# A nanobody against glutaredoxin 1

The target is glutaredoxin 1 from Pseudomonadota: MKVIRWILGRLIILLDFMFSPKPILRDKTSQDLVNTITNRYKLYQYYACPFCVKVRRFLRKESINIEFIDAKDEFHKKDLTQNGGMLKVPCLRVGSKKNQVKWIYESNEIINFISKEIKSI

The starting nanobody, numbered sequentially along its chain: QVQLQESGGGLVQPGGSLRLSCAASGFNFSDFWMYWVRQAPEKGLEWVSTITDDGSTKYYKDSVKGRFTVSRDNAKNTLYLQMNSLKPEDAAQYYCARADKEKRGTIYRGQGTQVTVSS

The predicted pose of the binder on its target:
């Protein structure tokens, strides 16, 4: 089972690389607005997780550059579990103040949230 | 033609309040999400707040949450930003903005209104 998951993970990464989505091009003012909104985001993820790849492909298509947090790292695993509430990826951490941080689980919910925040920009 | 006209800026002491207004014309205001953005001297454009087309959901930059309130009056085609407990770091040129539905990746904004906070 572990070998099969590893092979499937490599295949997913290969397909993602081969079929990389083309990023939207925004004017400077619009991209600055998006960057200001999205610099509040951190994505807890596993590199080869299909749902994480789905979110990363959306971010690439939307020209959104945010910090990716490896949830396999022991420190980040504890942070996600204790502060987010469960060890599950992908998870979007929203906010810069610790007492005002929002944790959003599930790839579709993450994509919907970000889409609403940058709507049509 | 799309027009956005900001007003209500001025000079205020730290801890003071200002209410900004944005008069919109040339488009169906109630169909659009609206944004407040700001720009301080020698700094890039900074997002401040977003309000949905019907006003039901509001988003704020963390540093202004609890101090600023965005609102809109769709009958008057007007967007508002109530700014309370103003800090020197809030001093900037404030703009209201709208996305371009036809050419994604662009925004329309007005000329802005200046907010100055002096100690």
């Amino acid at each position: 089972m572990k070998v099969i998951r590893w092979i499937l993970g490599r295949l997913i990464i290969l397909l993602d690389f081969m079929f990389s989505p083309k990023p939207i091009l925004r004017d400077k003012t619009s991209q600055d607005l998006v960057n200001t909104i999205t610099n509040r985001y951190k994505l807890y993820q596993y590199y080869a997780c299909p749902f994480c790849v789905k979110v990363r492909r959306f971010l690439r298509k939307e020209s959104i550059n945010i910090e990716f947090i490896d949830a396999k790292d022991e420190f980040h695993k504890k942070d996600l579990t204790q502060n987010g509430g469960m060890l599950k990826v992908p998870c979007l951490r929203v906010g810069s103040k610790k007492n005002q941080v929002k944790w959003i689980y599930e790839s579709n919910e993450i994509i919907n949230f970000i889409s609403k925040e940058i709507k049509s920009i | 033609q799309v027009q956005l006209q900001e007003s209500g800026g001025g000079l205020v002491q730290p801890g003071g309040s200002l209410r900004l207004s944005c008069a919109a014309s040339g488009f169906n205001f109630s169909d659009f999400w609206m944004y407040w953005v700001r720009q301080a001297p020698e700094k890039g454009l900074e997002w401040v707040s977003t309000i949905t087309d019907d006003g039901s959901t509001k988003y704020y930059k963390d540093s202004v949450k609890g101090r600023f309130t965005v609102s809109r009056d769709n009958a008057k085609n007007t967007l508002y930003l109530q700014m309370n407990s103003l800090k020197p770091e809030d001093a900037a040129q404030y703009y209201c903005a709208r996305a371009d539905k036809e050419k994604r990746g662009t925004i329309y904004r007005g000329q802005g209104t200046q907010v100055t906070v002096s100690s």

All structures and binding effects here are computed, not measured.

## CDR1 and CDR3

Q: The binder's Tyr35 hydrogen-bonds to the target's Lys119 backbone and touches Ile121, while its Arg104 contacts target Ile24, Glu62 and Ile121. What follows from swapping Tyr35 to Phe and Arg104 to Tyr?

A: The design is a poorer predicted binder than the start, which remains the reference. No reliable pose emerges, though losing the salt bridge to Glu62 may contribute.

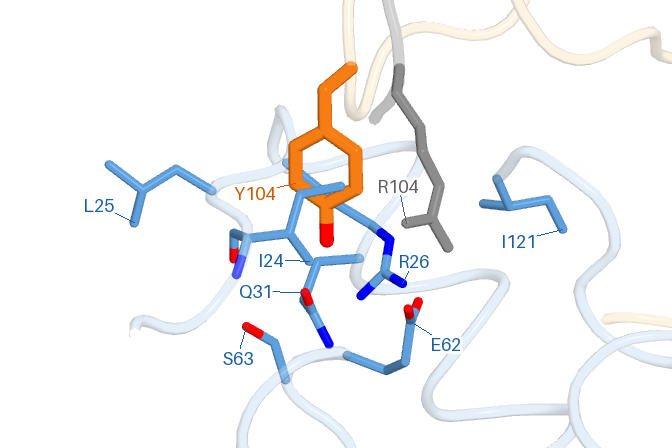
Arg104 to Tyr on the reference pose, near target Ile24 and Glu62, with the old side chain gray, the new orange and target residues blue. Each close-up shows one of several predicted models, with close polar atoms joined by dashes; the discussion ignores those that don't recur across predictions.

Q: The binder's Thr106 rests on target Asp27, and its backbone bonds to Ser30. What if Tyr35 to Phe comes with Thr106 to Ser?

A: This design is far superior by the score, and both swaps enter the reference. The binder shifts: Phe35 meets target Leu33, Trp33 leaves target Lys116 and Lys119 for Ser120 and Ile121, and Ser106 only grazes the target. Removing the tyrosine hydroxyl may free the binder to settle differently, though neither swap is tested alone.

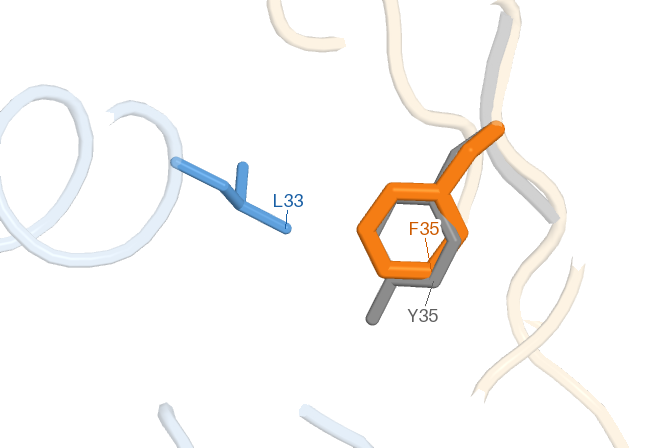
Tyr35 to Phe in the new pose, beside target Leu33.

## The surface around target Ser30 and Leu33

Q: The binder's Tyr59 now lies against target Leu33 and Ile37, and Ser106 brushes target Asp27 and Ser30. How do Tyr59 to Ala and Ser106 to Phe fare?

A: They are predicted to weaken binding greatly, and the binder's placement is uncertain. Alanine may uncover a hydrophobic patch, or phenylalanine may crowd a polar one.

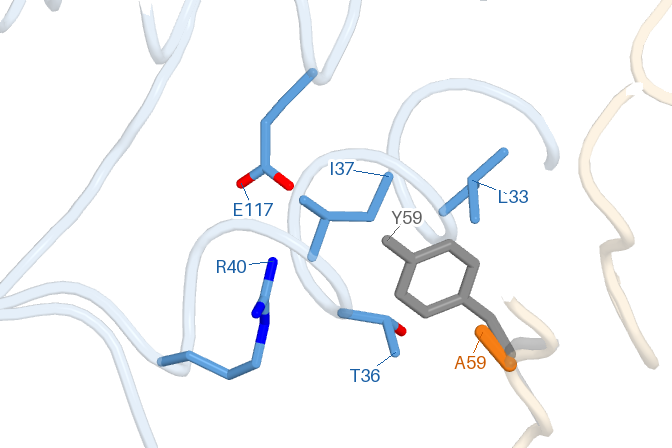
Tyr59 to Ala on the reference pose, near target Leu33 and Ile37.

Q: Phe35 touches target Leu33, and the binder's Gly105 backbone hydrogen-bonds to target Asp27 and Ser30. What about Phe35 to Met with Gly105 to Ser?

A: A weaker binder is expected. Met35 only skims the target helix, while Ser105 touches target Leu25 but loses glycine's hydrogen bonds. The loop may need glycine's flexibility, although methionine could share the blame.

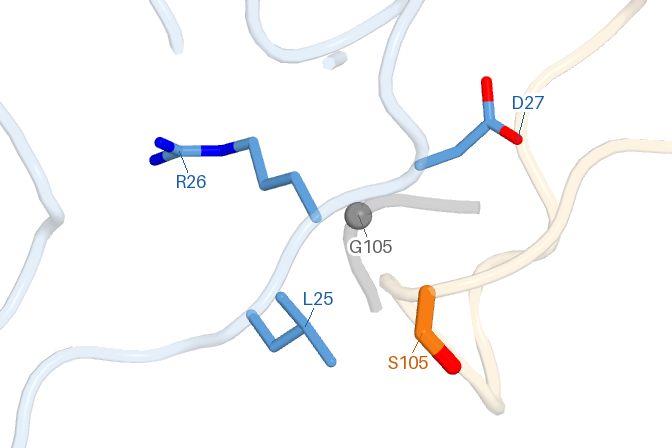
Gly105 to Ser in the new pose, with target Leu25, Arg26 and Asp27.

Q: Tyr59 covers target Leu33 and Ile37, and the binder's Ile107 lightly meets target Asp27, Thr29 and Ser30. Do Tyr59 to Val and Ile107 to Leu help?

A: The pair is predicted to be strongly deleterious. No dependable pose shows why, but valine may be too short to replace the ring.

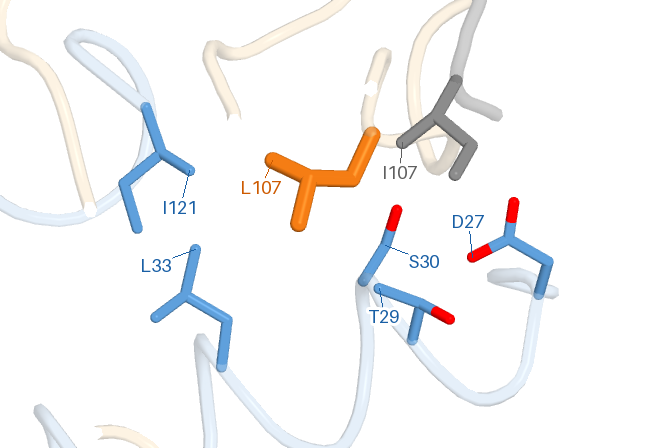
Ile107 to Leu, near target Asp27, Thr29 and Ser30.

## The target's C-terminus and the Glu62 region

Q: The binder's Trp33 sits against target Ile37, Ser120 and Ile121, and Ser106 grazes target Asp27. What comes of Trp33 to Ser with Ser106 to His?

A: The result is a much poorer predicted binder. Ser33 meets target Lys119 and His106 meets Asp27, but the pose moves, and the binder's Trp47 and Tyr59 lose some helix contacts. The broad indole probably helps seat this face.

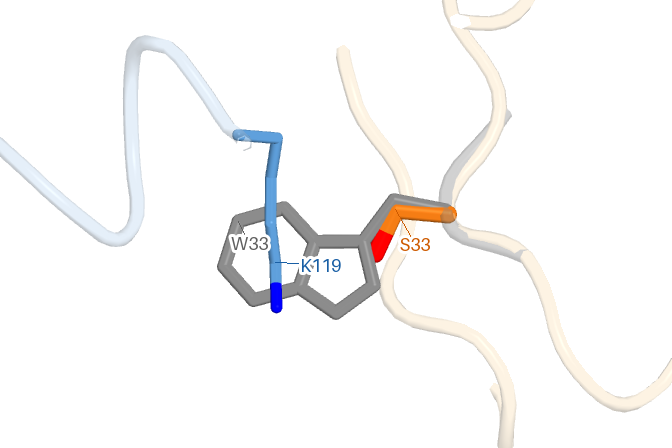
Trp33 to Ser in the new pose, beside target Lys119.

Q: Phe35 contacts target Leu33, while Arg104 lies on target Ile24 and pairs with Glu62. Where do Phe35 to Tyr and Arg104 to Pro lead?

A: By the score, this design is far inferior, and its pose is unresolved. Proline removes the charge and constrains the backbone, but the restored tyrosine may also matter.

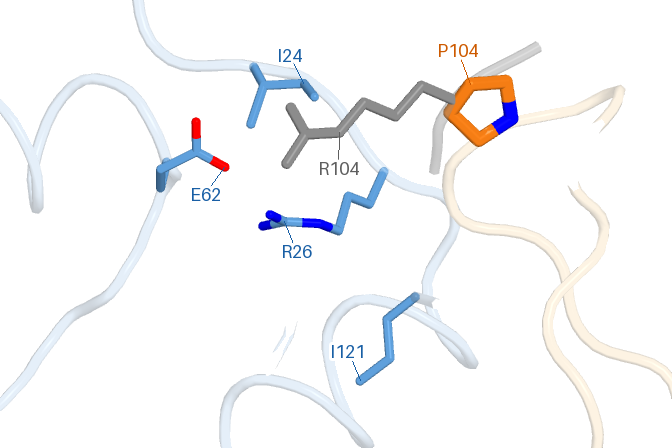
Arg104 to Pro, near target Ile24, Arg26 and Glu62.

Q: With Phe35 on target Leu33 and Ser106 just reaching target Asp27 and Ser30, what do Phe35 to Tyr and Ser106 to His do?

A: They are predicted to weaken binding. His106 hydrogen-bonds to Asp27 and Ser30, but Tyr35 regains the target's Lys119 backbone, and Trp33 returns to target Lys116 and Lys119. The hydroxyl seems to favor the starting arrangement, so added hydrogen bonds need not mean a better design.

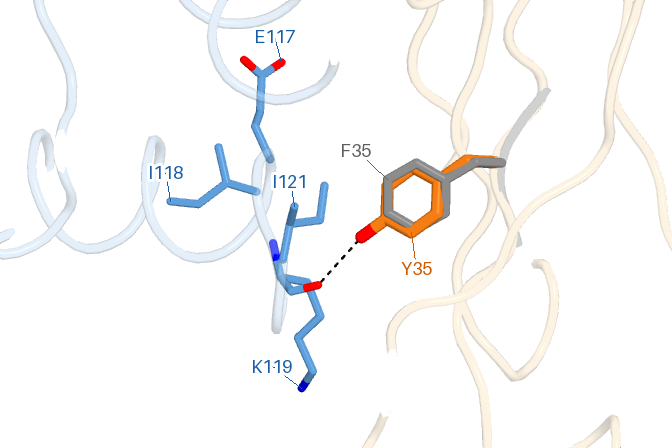
Phe35 to Tyr in the new pose, near target Lys119 and Ile121.

Q: The binder's Ala99 scarcely reaches target Ser120, and Arg104 pairs with target Glu62. How about Ala99 to Trp and Arg104 to Tyr?

A: This is expected to be a much weaker binder, and it cannot be placed reliably. Crowding by tryptophan and loss of the salt bridge are both plausible causes.

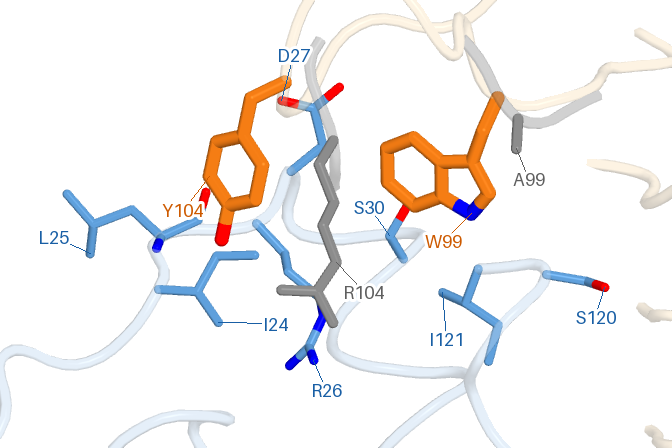
Ala99 to Trp and Arg104 to Tyr on the reference pose, near target Ile24, Ser120 and Ile121.

Q: The binder's Ser56 has no lasting target contact, whereas Phe35 meets target Leu33. What is the effect of Phe35 to Tyr with Ser56 to Asp?

A: Predicted binding weakens sharply. Asp56 also stays free, while Tyr35 bonds to the target's Lys119 backbone and Trp33 leaves target Ser120 and Ile121. That points toward tyrosine, without excluding an effect of the added charge.

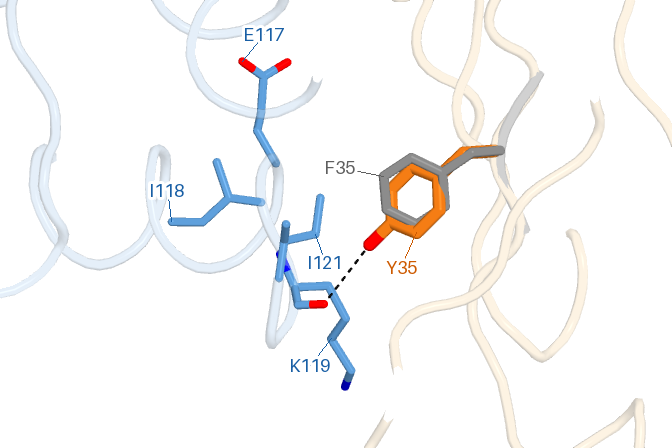
Phe35 to Tyr in the new pose, with target Glu117, Ile118, Lys119 and Ile121.

Q: Arg104 pairs with target Glu62 close to the like-charged Arg26, and Phe35 rests on target Leu33. What happens with Phe35 to Tyr and Arg104 to Lys?

A: The design is far inferior by the score, with no trustworthy pose. Lysine keeps the charge, but with Tyr35 also present, whether it can replace arginine stays open.

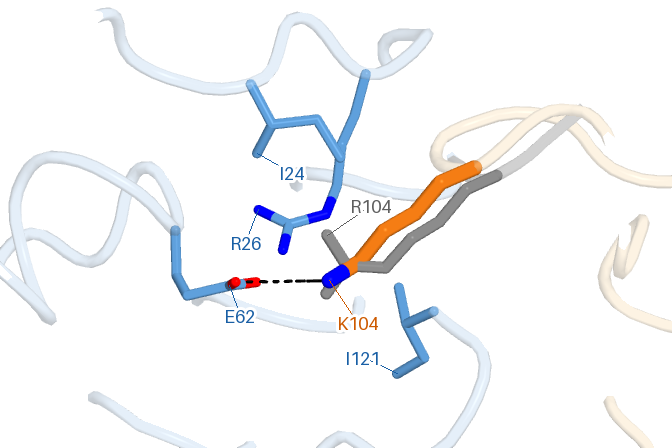
Arg104 to Lys, near target Ile24, Arg26 and Glu62.

Q: The binder's Lys103 makes no consistent contact. How does Lys103 to Arg fare alongside Phe35 to Tyr, at the contact with target Leu33?

A: The combination is predicted to be highly deleterious. Arg103 remains unengaged. Tyr35 keeps Leu33 this time, yet bonds to the target's Lys119 backbone as Trp33 slides back. The shift therefore seems to matter more than the Leu33 contact.

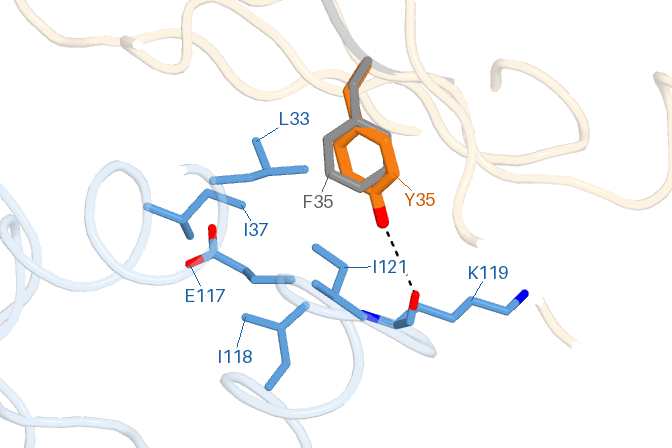
Phe35 to Tyr in the new pose, near target Leu33, Lys119 and Ile121.

Q: Arg104 engages target Ile24 and Glu62, and Ser106 skims target Asp27 and Ser30. What of Arg104 to Leu with Ser106 to Thr?

A: A far weaker binder is expected, and no clear pose forms. Leucine cannot make a salt bridge, and since Phe35 is retained, this suggests that Arg104 matters in itself, though threonine may contribute.

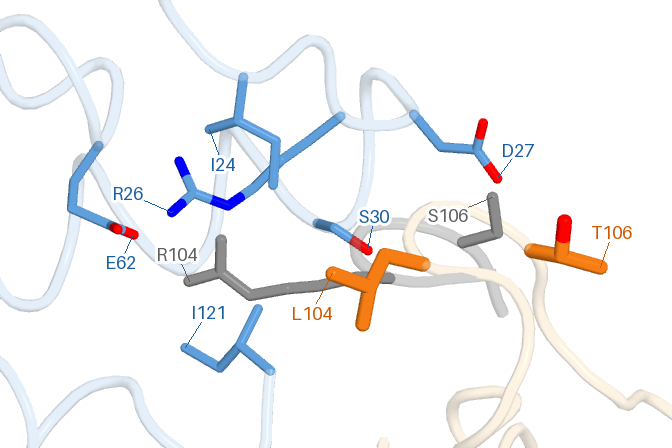
Arg104 to Leu and Ser106 to Thr on the reference pose, near target Ile24, Asp27 and Glu62.

## The patch at target Leu33 and Ile37

Q: Trp33 spans target Ile37, Ser120 and Ile121, next to Phe35 on target Leu33. What do Trp33 to Ala and Phe35 to Ile bring?

A: They give a much poorer predicted binder with no settled placement. As with Ser33, losing the indole's broad surface is a likely cause, though isoleucine's branched shape may also fit badly.

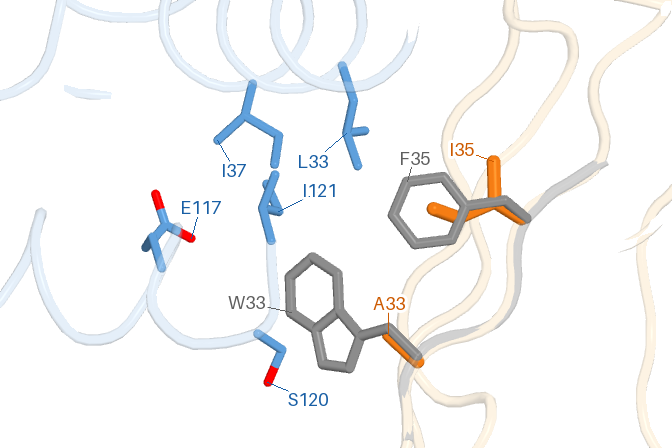
Trp33 to Ala and Phe35 to Ile on the reference pose, near target Leu33, Ile37 and Ile121.

Q: Tyr59 lies over target Leu33 and Ile37, and Ser106 brushes target Asp27 and Ser30. How do Tyr59 to Met and Ser106 to Asn compare?

A: Binding is predicted to weaken greatly, and the pose is uncertain. Alanine, valine and methionine all lack tyrosine's flat ring, which may suit this patch, but each comes with a second swap.

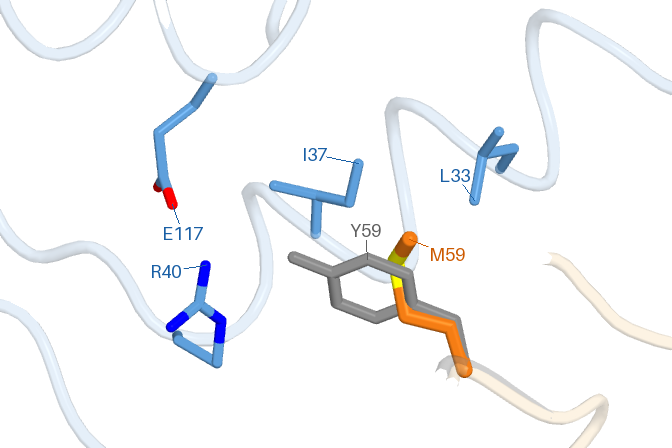
Tyr59 to Met on the reference pose, near target Leu33 and Ile37.

Q: The binder's Asn28 has no stable target contact, and Phe35 leans on target Leu33. What results from Asn28 to Thr and Phe35 to Ser?

A: This is a better predicted binder, and both swaps join the reference. Thr28 stays unengaged and Ser35 only grazes Leu33, so the contacts do not explain the gain. Phenylalanine is evidently dispensable, and its earlier value may have lain in replacing tyrosine.

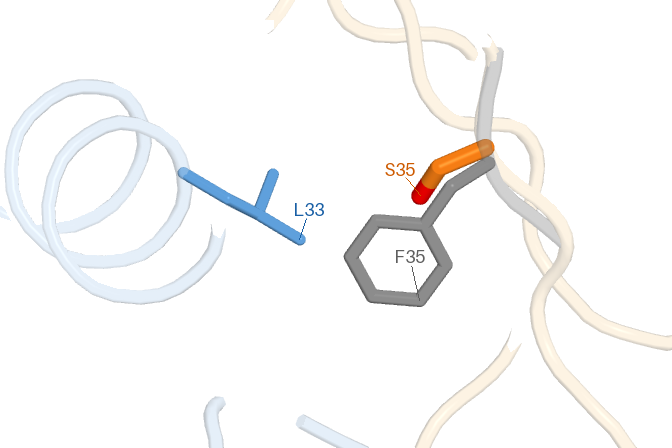
Phe35 to Ser, beside target Leu33.

## The whole interface

The best design overall carries Asn28 to Thr, Tyr35 to Ser and Thr106 to Ser, and is a far better predicted binder than the start: QVQLQESGGGLVQPGGSLRLSCAASGFTFSDFWMSWVRQAPEKGLEWVSTITDDGSTKYYKDSVKGRFTVSRDNAKNTLYLQMNSLKPEDAAQYYCARADKEKRGSIYRGQGTQVTVSS

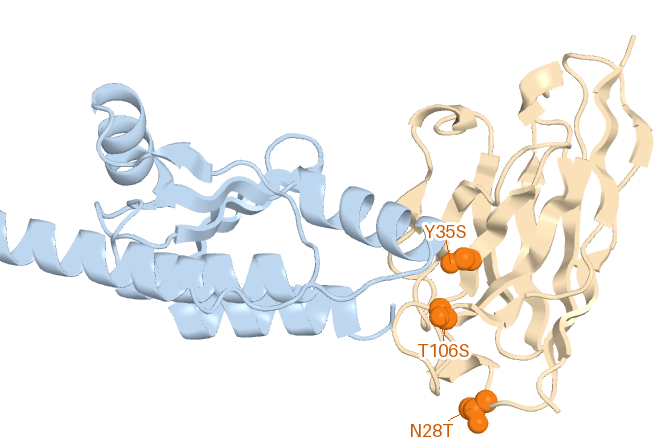
The final complex, with the target pale blue, the binder pale orange and side chains changed from the start as orange spheres.

The predictions favor a broad aromatic and hydrophobic face along the target helix from Thr29 to Ile37. The binder's Trp33 links target Ile37 to Ser120 and Ile121, and its Tyr59 covers target Leu33 and Ile37. Binder residues Val37, Leu45, Trp47 and Thr50, never swapped, complete that face.

In CDR3 they favor polar contacts: Arg104 pairing with target Glu62, a flexible Gly105 bonding through its backbone to target Asp27 and Ser30, and the Ile107 backbone bonding to Asp27. Small serine suits position 106.

At binder position 35 they favor serine or phenylalanine over tyrosine, whose bond to target Lys119 accompanies a less favorable pose. They also argue against removing the rings at 33 and 59 or replacing Arg104 or Gly105. Because every swap comes paired with another, each of these preferences remains an inference.